Interviewer: What chemical problem does this site on MepB, a protein from Bacillota, pose for a nanobody?

Designer: The site is mostly strands, with greasy side chains lying among acids, amides and lysines. A binder has to cover the hydrocarbon while leaving the polar groups with partners or water. The structures and binding effects here are model predictions, so experiments might show something different.

Interviewer: The target sequence, possibly one domain of the protein, is: MDDKNFIRYIGDYRVHDSSIETILQNEDIIQVYLISNENEKIIVTFIDVKSMKSNRPEGMILYSISEMKEQPPFRKFIFVNWDEDNDASLEIIAKDCIFNN

The starting nanobody is: QVQLQESGGGLVQAGSSLRLACAATGSTINDYLIGWYRQAPGKQRGMVAIIVNDGRTYYADSVKGRFTISRDNAKNTVYLQMNSLKPEDTATYYCHAVLLVPVPLKESEYSYWGQGTQVTVSS

Computed backbone of the complex, before any changes:
């Protein structure tokens, strides 16, 4: 992860050690469903998605969701793999991200 | 779980204004991200405006400055104020709700569409 481009972490403590269950698209909205280590379902919603780049994202265990610098009006979000040796990945570029409990 | 009914469409002249309403029943709009989408014949359905339960709004570039999305929680209704209408705005307008709060995953429980209302703008 490139620390000089880092902006902030998305969500709260439950994102750490969660896994990606599924990714659903409804028009230009993408929702990433996470399962926490206490088996709670968490929804992260991305609005006006420009791109999604992924490699086997379902089942990936997260260290964090990190926002990285991107050209306005877009924002870049990286789902950081807990396992540095695993090449599973998910990156979303969108105008906004909503994390609701 | 939520049912959406659009109203307010019609035939108007270019330069006119029109206000669409999306009335929701069965659940509070405060649990949803709600948007207006439109589809003209032969075109793909496209986003027009989205409003989040915390008040944030998003607009397609083609409608910025002319259209305003708003919500009235007491009436459980989302509005689209359409000003300076152009013939290019002619379309069927659909209300769409996407669930924002955690629930058991079932396809029918996180995305809902209204039936649509026709807007026709004559030159």
């Amino acid at each position: 992860m490139d620390d000089k481009n880092f902006i902030r972490y998305i969500g709260d403590y439950r994102v750490h050690d969660s896994s990606i269950e599924t990714i659903l698209q409804n028009e230009d909205i993408i929702q990433v469903y996470l399962i926490s280590n206490e088996n709670e379902k968490i929804i992260v919603t991305f609005i006006d998605v420009k791109s999604m780049k992924s490699n086997r994202p379902e089942g990936m265990i997260l260290y964090s969701i990190s926002e990285m610098k991107e050209q306005p009006p877009f924002r870049k979000f990286i789902f950081v793999n807990w396992d540095e040796d695993n090449d599973a990945s998910l990156e979303i570029i969108a105008k906004d991200c909503i994390f609701n409990n | 779980q939520v049912q959406l009914q659009e109203s307010g469409g019609g035939l108007v002249q270019a330069g006119s204004s029109l206000r669409l309403a999306c009335a929701a029943t069965g659940s509070t709009i405060n649990d949803y991200l709600i948007g207006w989408y439109r589809q003209a014949p032969g075109k793909q359905r496209g986003m027009v405006a989205i409003i989040v339960n915390d008040g944030r709004t998003y607009y397609a570039d083609s409608v910025k400055g002319r259209f305003t999305i708003s919500r009235d929680n007491a009436k459980n209704t989302v509005y689209l104020q359409m000003n300076s209408l152009k013939p290019e705005d002619t379309a069927t307008y659909y209300c769409h709700a996407v669930l924002l709060v955690p629930v058991p995953l079932k396809e029918s429980e996180y995305s809902y569409w209204g039936q649509g209302t026709q807007v026709t703008v004559s030159s």

Numbering runs sequentially along each chain, with no antibody scheme. How are designs compared?

Designer: Each carries swaps in the nanobody and is judged against the parent sequence, meaning the best design so far.

Interviewer: What comes of V to F at position 52 with P to M at position 102?

Designer: Predicted affinity falls sharply. In the parent, V52 in CDR2 touches target I98, and P102 in CDR3 touches target N101. The variant has no reliable placement, so crowding by the ring or a loosened loop are only guesses.

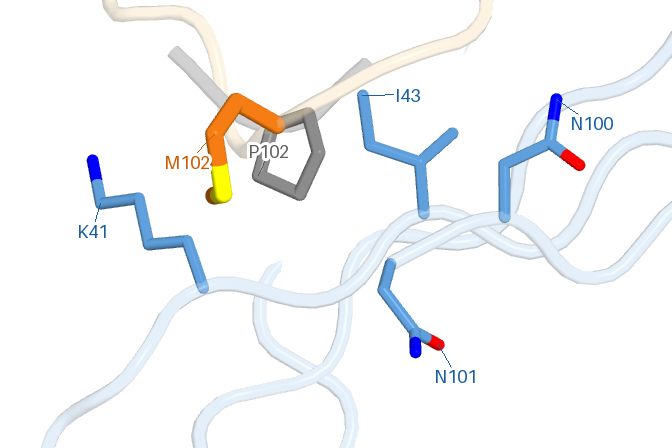
P to M at 102, laid onto the parent pose near target K41, I43, N100 and N101, with the old side chain gray, the new orange and the target blue. Here and below, any dashes link polar atoms that lie close in one sampled model; some don't hold up in repeat predictions, and the text doesn't count them.

Interviewer: And R to E at position 56 with S to R at position 111?

Designer: The modelled interface deteriorates badly. Binder R56 in CDR2 had a salt bridge to target D96, and S111 in CDR3 a hydrogen bond to target N26. No trustworthy pose emerges, though an acid facing D96 would plausibly be repelled.

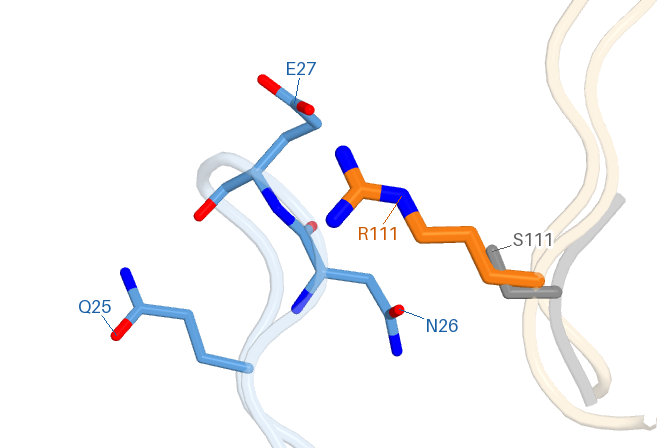
S to R at 111, overlaid on the parent pose beside target Q25, N26 and E27.

Interviewer: How about V to E at position 98 and S to P at position 111?

Designer: That pair is predicted to weaken binding greatly, and its position on the target is uncertain. Binder V98 in CDR3 rested against target Q31, where a charge may be costly to bury. Proline also lacks the hydroxyl that serine offers target N26.

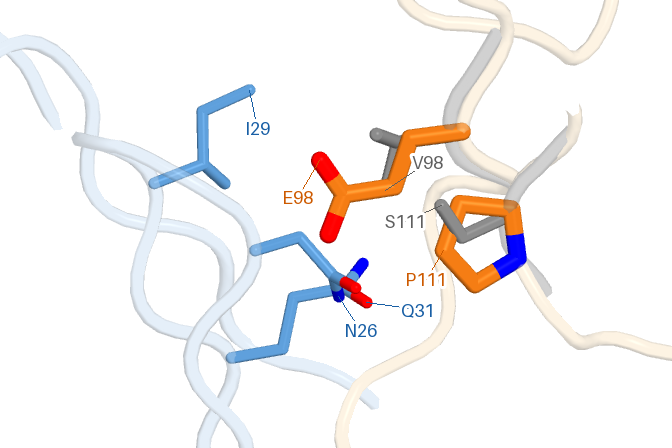
V to E at 98 and S to P at 111, overlaid on the parent pose near target N26, I29 and Q31.

Interviewer: Suppose R goes to W at position 56, and V to Y at position 98?

Designer: The design is far inferior by the score. Tryptophan cannot keep the salt bridge to target D96, and tyrosine may be too large beside target Q31. Without a dependable pose, both remain inferences.

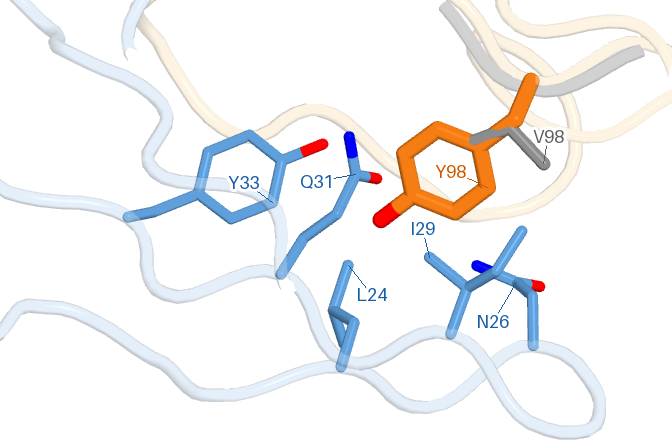
V to Y at 98, overlaid on the parent pose among target L24, N26, I29, Q31 and Y33.

Interviewer: What about S to E at position 108 and Y to R at position 110?

Designer: Predicted affinity rises, and this becomes the parent sequence. Both are in CDR3. Position 108 has no lasting contact before or after, while R110 lies against target L24 and Y33 as the tyrosine did. Binder P102 gains contact with target I43, so the loop may settle better, but neither swap can claim that alone.

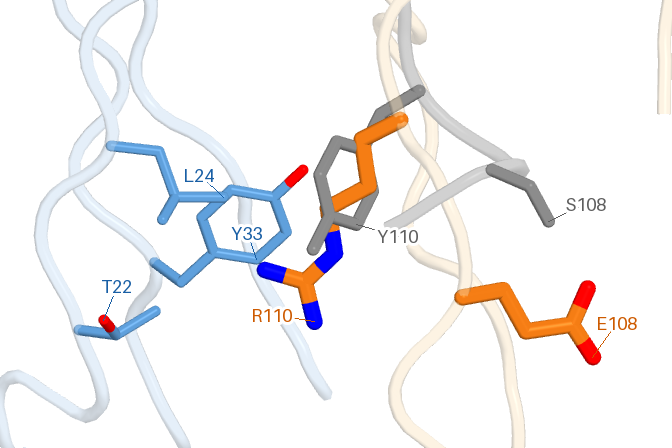
Y to R at 110 and S to E at 108, with target T22, L24 and Y33.

Interviewer: Then I to M at position 34 with L to P at position 99?

Designer: The modelled interface improves, and both swaps are kept. Position 34 in CDR1 makes no stable contact either way. P99 in CDR3 retains the backbone hydrogen bond to target Q31, while R110 loses target Y33. Proline might stiffen the loop usefully, but the contacts don't explain the gain.

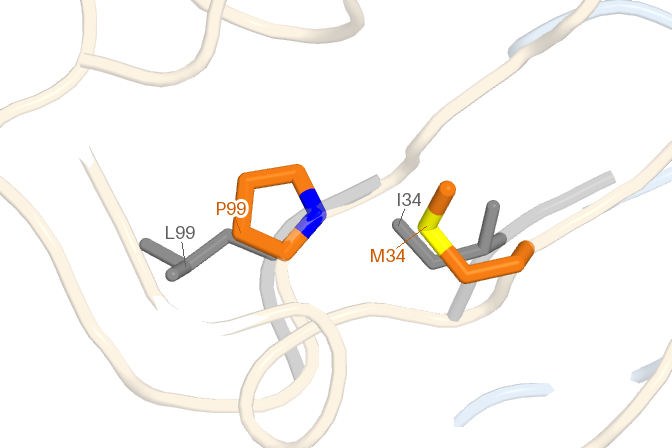
L to P at 99 and I to M at 34, with no target residue near enough to draw.

Interviewer: What do L to I at position 100 and V to T at position 101 do?

Designer: They are predicted to weaken binding. In CDR3, L100 leaned on target T45; isoleucine gives that up and makes a backbone hydrogen bond to target N100. Binder T101 only grazes target I43, much as valine did. Branching next to the backbone may fit position 100 less well.

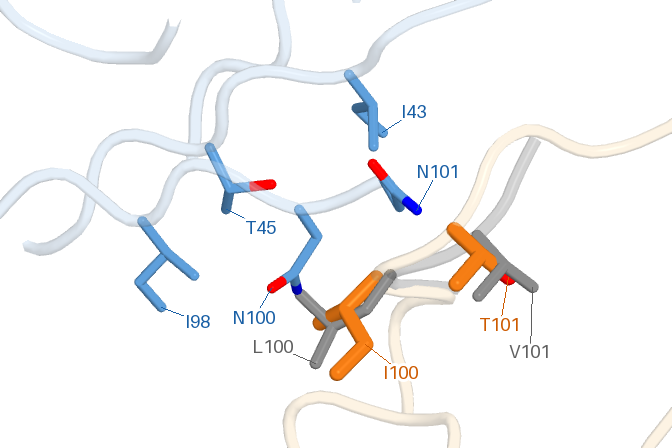
L to I at 100 and V to T at 101, near target I43, T45, I98, N100 and N101.

Interviewer: And I to L at position 50 with K to P at position 106?

Designer: Predicted affinity is higher, giving a new parent sequence. In CDR2, I50 was only brushing target D28, I29 and I47, whereas leucine sits firmly against I47. Position 106 in CDR3 still has no steady partner. Binder L100 adds target I98 and R110 regains target Y33, so better hydrophobic coverage may explain the pair's effect.

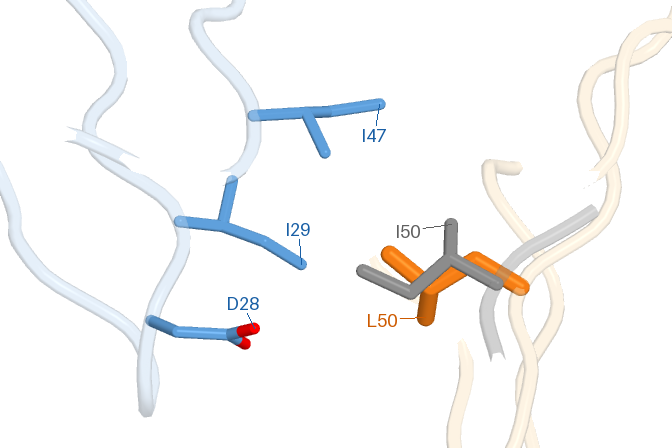
I to L at 50, beside target D28, I29 and I47.

Interviewer: How does V to I at position 98 fare with P to V at position 102?

Designer: It is inferior by the score. The binder's new isoleucine trades target Q31 for N26 and I29, while V102 keeps target K41 and I43 and adds N101. Binder D61 gains a salt bridge to target K95, and P104 reaches target E21 and T22. But L100 loses target T45 and I98, and R110 loses target Y33, which seems to outweigh the additions.

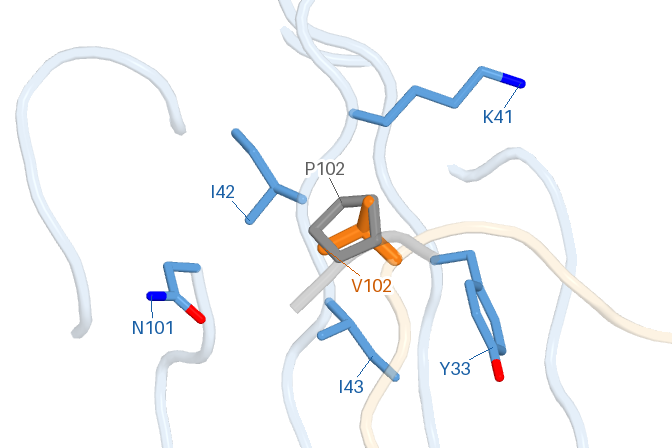
P to V at 102, with target Y33, K41, I42, I43 and N101.

Interviewer: What happens with L to Q at position 100 and S to L at position 111?

Designer: Predicted affinity falls. Glutamine only skims the target where leucine met T45 and I98. Binder L111 still touches target N26 but loses the hydrogen bond, although binder H96 forms one there. A polar amide is probably a poor cover for the patch under position 100.

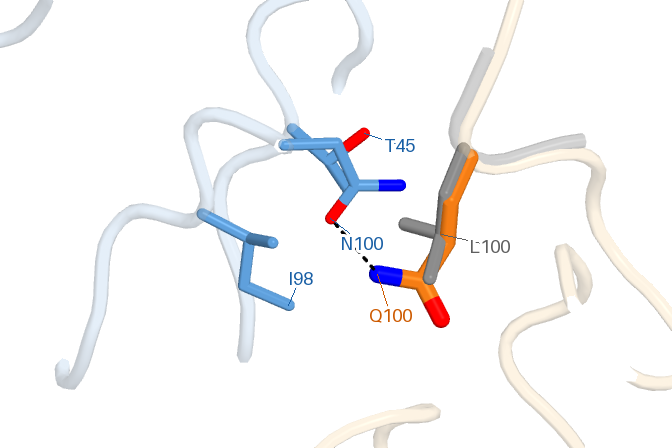
L to Q at 100, near target T45, I98 and N100.

Interviewer: And Y to F at position 58 with L to V at position 100?

Designer: The modelled interface deteriorates. In CDR2, F58 still lies against target I47 and D96, but without the hydroxyl it loses the hydrogen bond to D96. The shorter V100 makes only glancing contacts, and R110 loses target Y33. Either swap could be responsible.

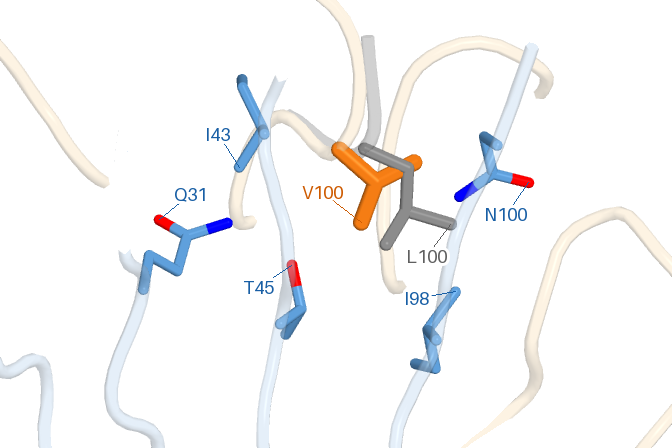
L to V at 100, among target Q31, I43, T45, I98 and N100.

Interviewer: What of L to F at position 33 and Y to A at position 58?

Designer: Predicted affinity is much lower, and the complex has no credible arrangement. Binder L33 in CDR1 nestled against target I29 and I47, where a ring may not fit. Alanine removes both the ring and the hydroxyl that served target I47 and D96.

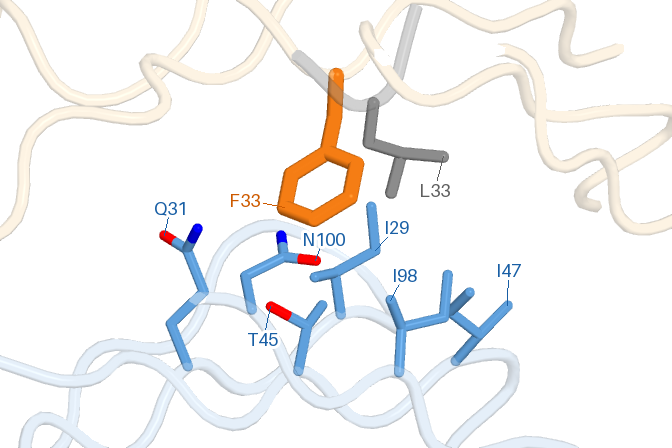
L to F at 33, with target I29, Q31, T45, I47, I98 and N100.

Interviewer: How about V to L at position 101 and E to R at position 109?

Designer: This is predicted to strengthen binding and becomes the parent sequence. In CDR3, E109 had no steady contact. Arginine forms a salt bridge with target E21 and takes over target L24 and Y33 from R110, despite the like charge of target K41 nearby. L101 remains peripheral. Binder V98 adds target I29, P102 adds target I42, and L100 gains a backbone hydrogen bond to target N100, while L50 loses target I47. Arginine looks like the main contributor, though it isn't tested alone.

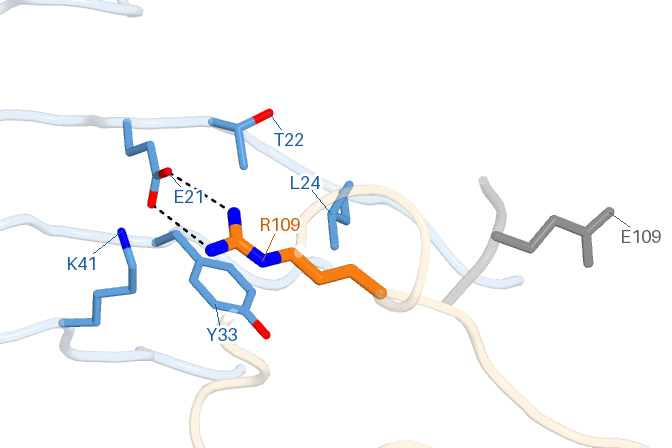
E to R at 109, with the old binder laid onto the new pose near target E21, T22, L24, Y33 and K41.

Interviewer: What follows from Y to P at position 58 and S to K at position 111?

Designer: The design is greatly inferior by the score. The tyrosine and serine had hydrogen-bonded to target D96 and N26 respectively. Proline may distort the backbone and lysine may be too long, but the pose is too uncertain to tell.

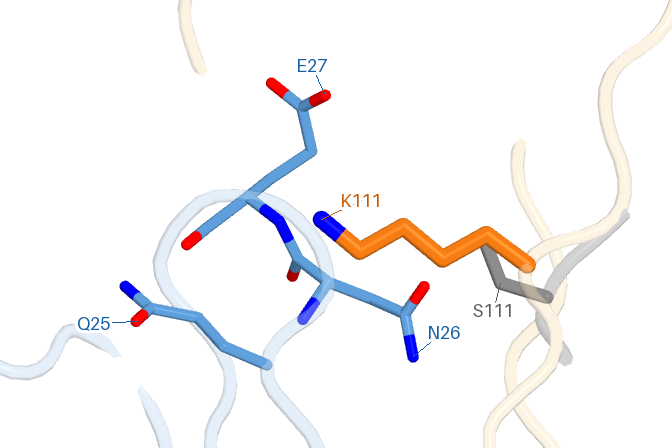
S to K at 111, overlaid on the parent pose beside target Q25, N26 and E27.

Interviewer: And R back to E at position 109, with S to D at position 111?

Designer: Predicted affinity falls steeply. Glutamate loses arginine's hold on target E21, L24 and Y33, and D111 touches target N26 without the hydrogen bond. Binder L101 gains target N100, but V98 leaves target I29, and the backbone bonds from L100 to target N100 and V103 to target Y33 disappear. Added negative charge probably suits this acidic edge poorly.

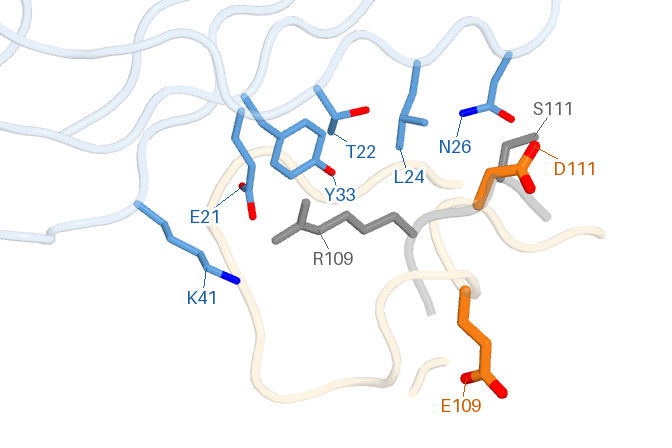
R to E at 109 and S to D at 111, near target E21, T22, L24, N26, Y33 and K41.

Interviewer: What about R to V at position 56 and R to K at position 109?

Designer: The modelled interface deteriorates severely. Neither new residue keeps a steady contact, so the salt bridges to target D96 and E21 both go. Binder R110 recovers target L24, but the same two backbone bonds and V98's contact with target I29 are lost. Positive charge alone at 109 seems insufficient, though the swap at 56 clouds that reading.

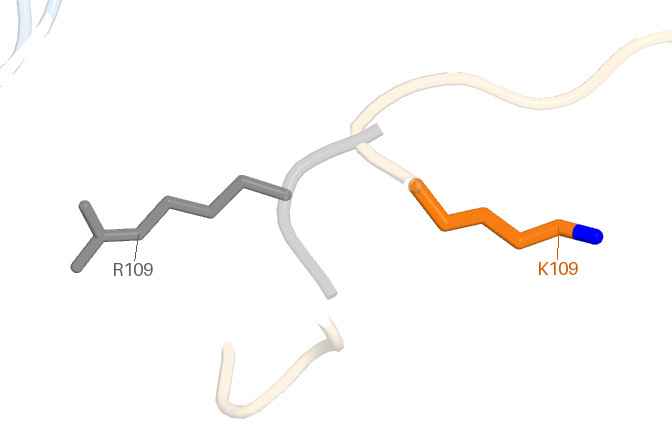
R to K at 109, with the old binder laid onto the new pose and no target residue within drawing range.

Interviewer: And L to F at position 33 with P to M at position 102?

Designer: Together they are predicted to weaken binding substantially, with no convincing pose. Binder L33 covered target I29 and I47, and P102 lay against target K41, I42 and I43. Larger side chains may disturb those fits, but neither swap is isolated.

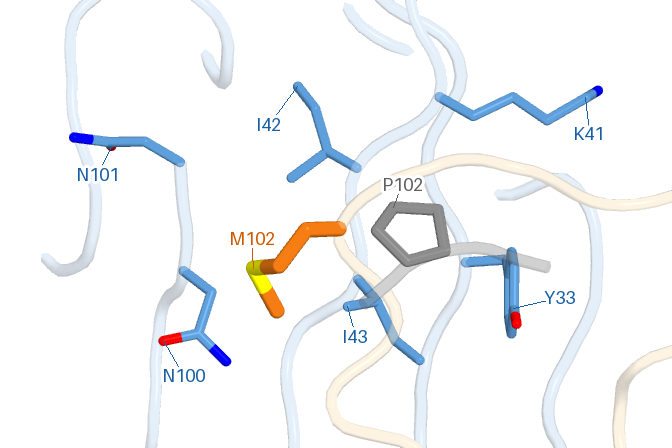
P to M at 102, overlaid on the parent pose near target Y33, K41, I42, I43, N100 and N101.

Interviewer: What about L to G at position 33 and Y to V at position 58?

Designer: Predicted affinity is far lower. Both parent residues touched target I47, so shrinking them probably uncovers it and also forfeits the hydrogen bond to target D96. No reliable pose is available to confirm that.

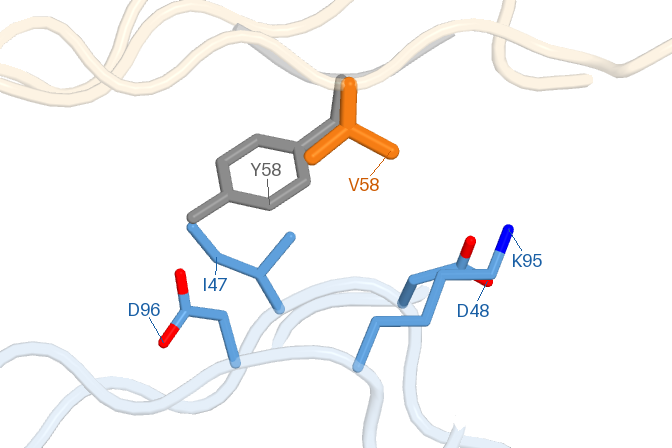
Y to V at 58, overlaid on the parent pose beside target I47, D48, K95 and D96.

Interviewer: Which design comes out best overall?

Designer: The one carrying M34, L50, P99, L101, P106, E108, R109 and R110. Its predicted affinity is much higher than the start's, and its modelled interface is confident.

Its sequence is: QVQLQESGGGLVQAGSSLRLACAATGSTINDYLMGWYRQAPGKQRGMVALIVNDGRTYYADSVKGRFTISRDNAKNTVYLQMNSLKPEDTATYYCHAVPLLPVPLPEERRSYWGQGTQVTVSS

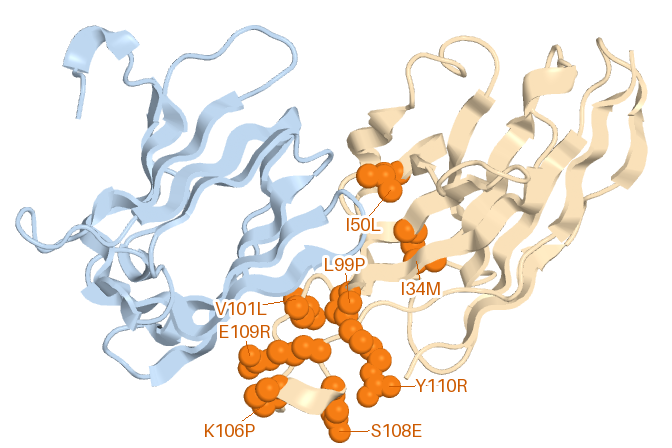
The final complex, with the target pale blue, the binder pale orange and side chains differing from the start as orange spheres.

Interviewer: So what does this target want from a binder?

Designer: The predictions favor close-fitting aliphatic side chains over its strands: binder L33 on target I29 and I47, V52 on I98, V98 on I29 and Q31, L100 on T45 and I98, and P102 on K41 through I43. The CDR3 backbone supplies hydrogen bonds to target Q31, Y33 and N100.

Around that, they favor arginine at binder positions 56 and 109 for target D96 and E21, tyrosine at 58 for I47 and D96, and a small hydroxyl at 111 for N26. The framework's Y37, R45, M47 and W113, never varied, hold target E27 and D28.

They disfavor acids facing the target's acids, extra bulk at binder positions 33, 52, 98 and 102, shrinking 33 or 58, and replacing L100 or S111. Because every swap came with a partner, these preferences are inferred from pairs.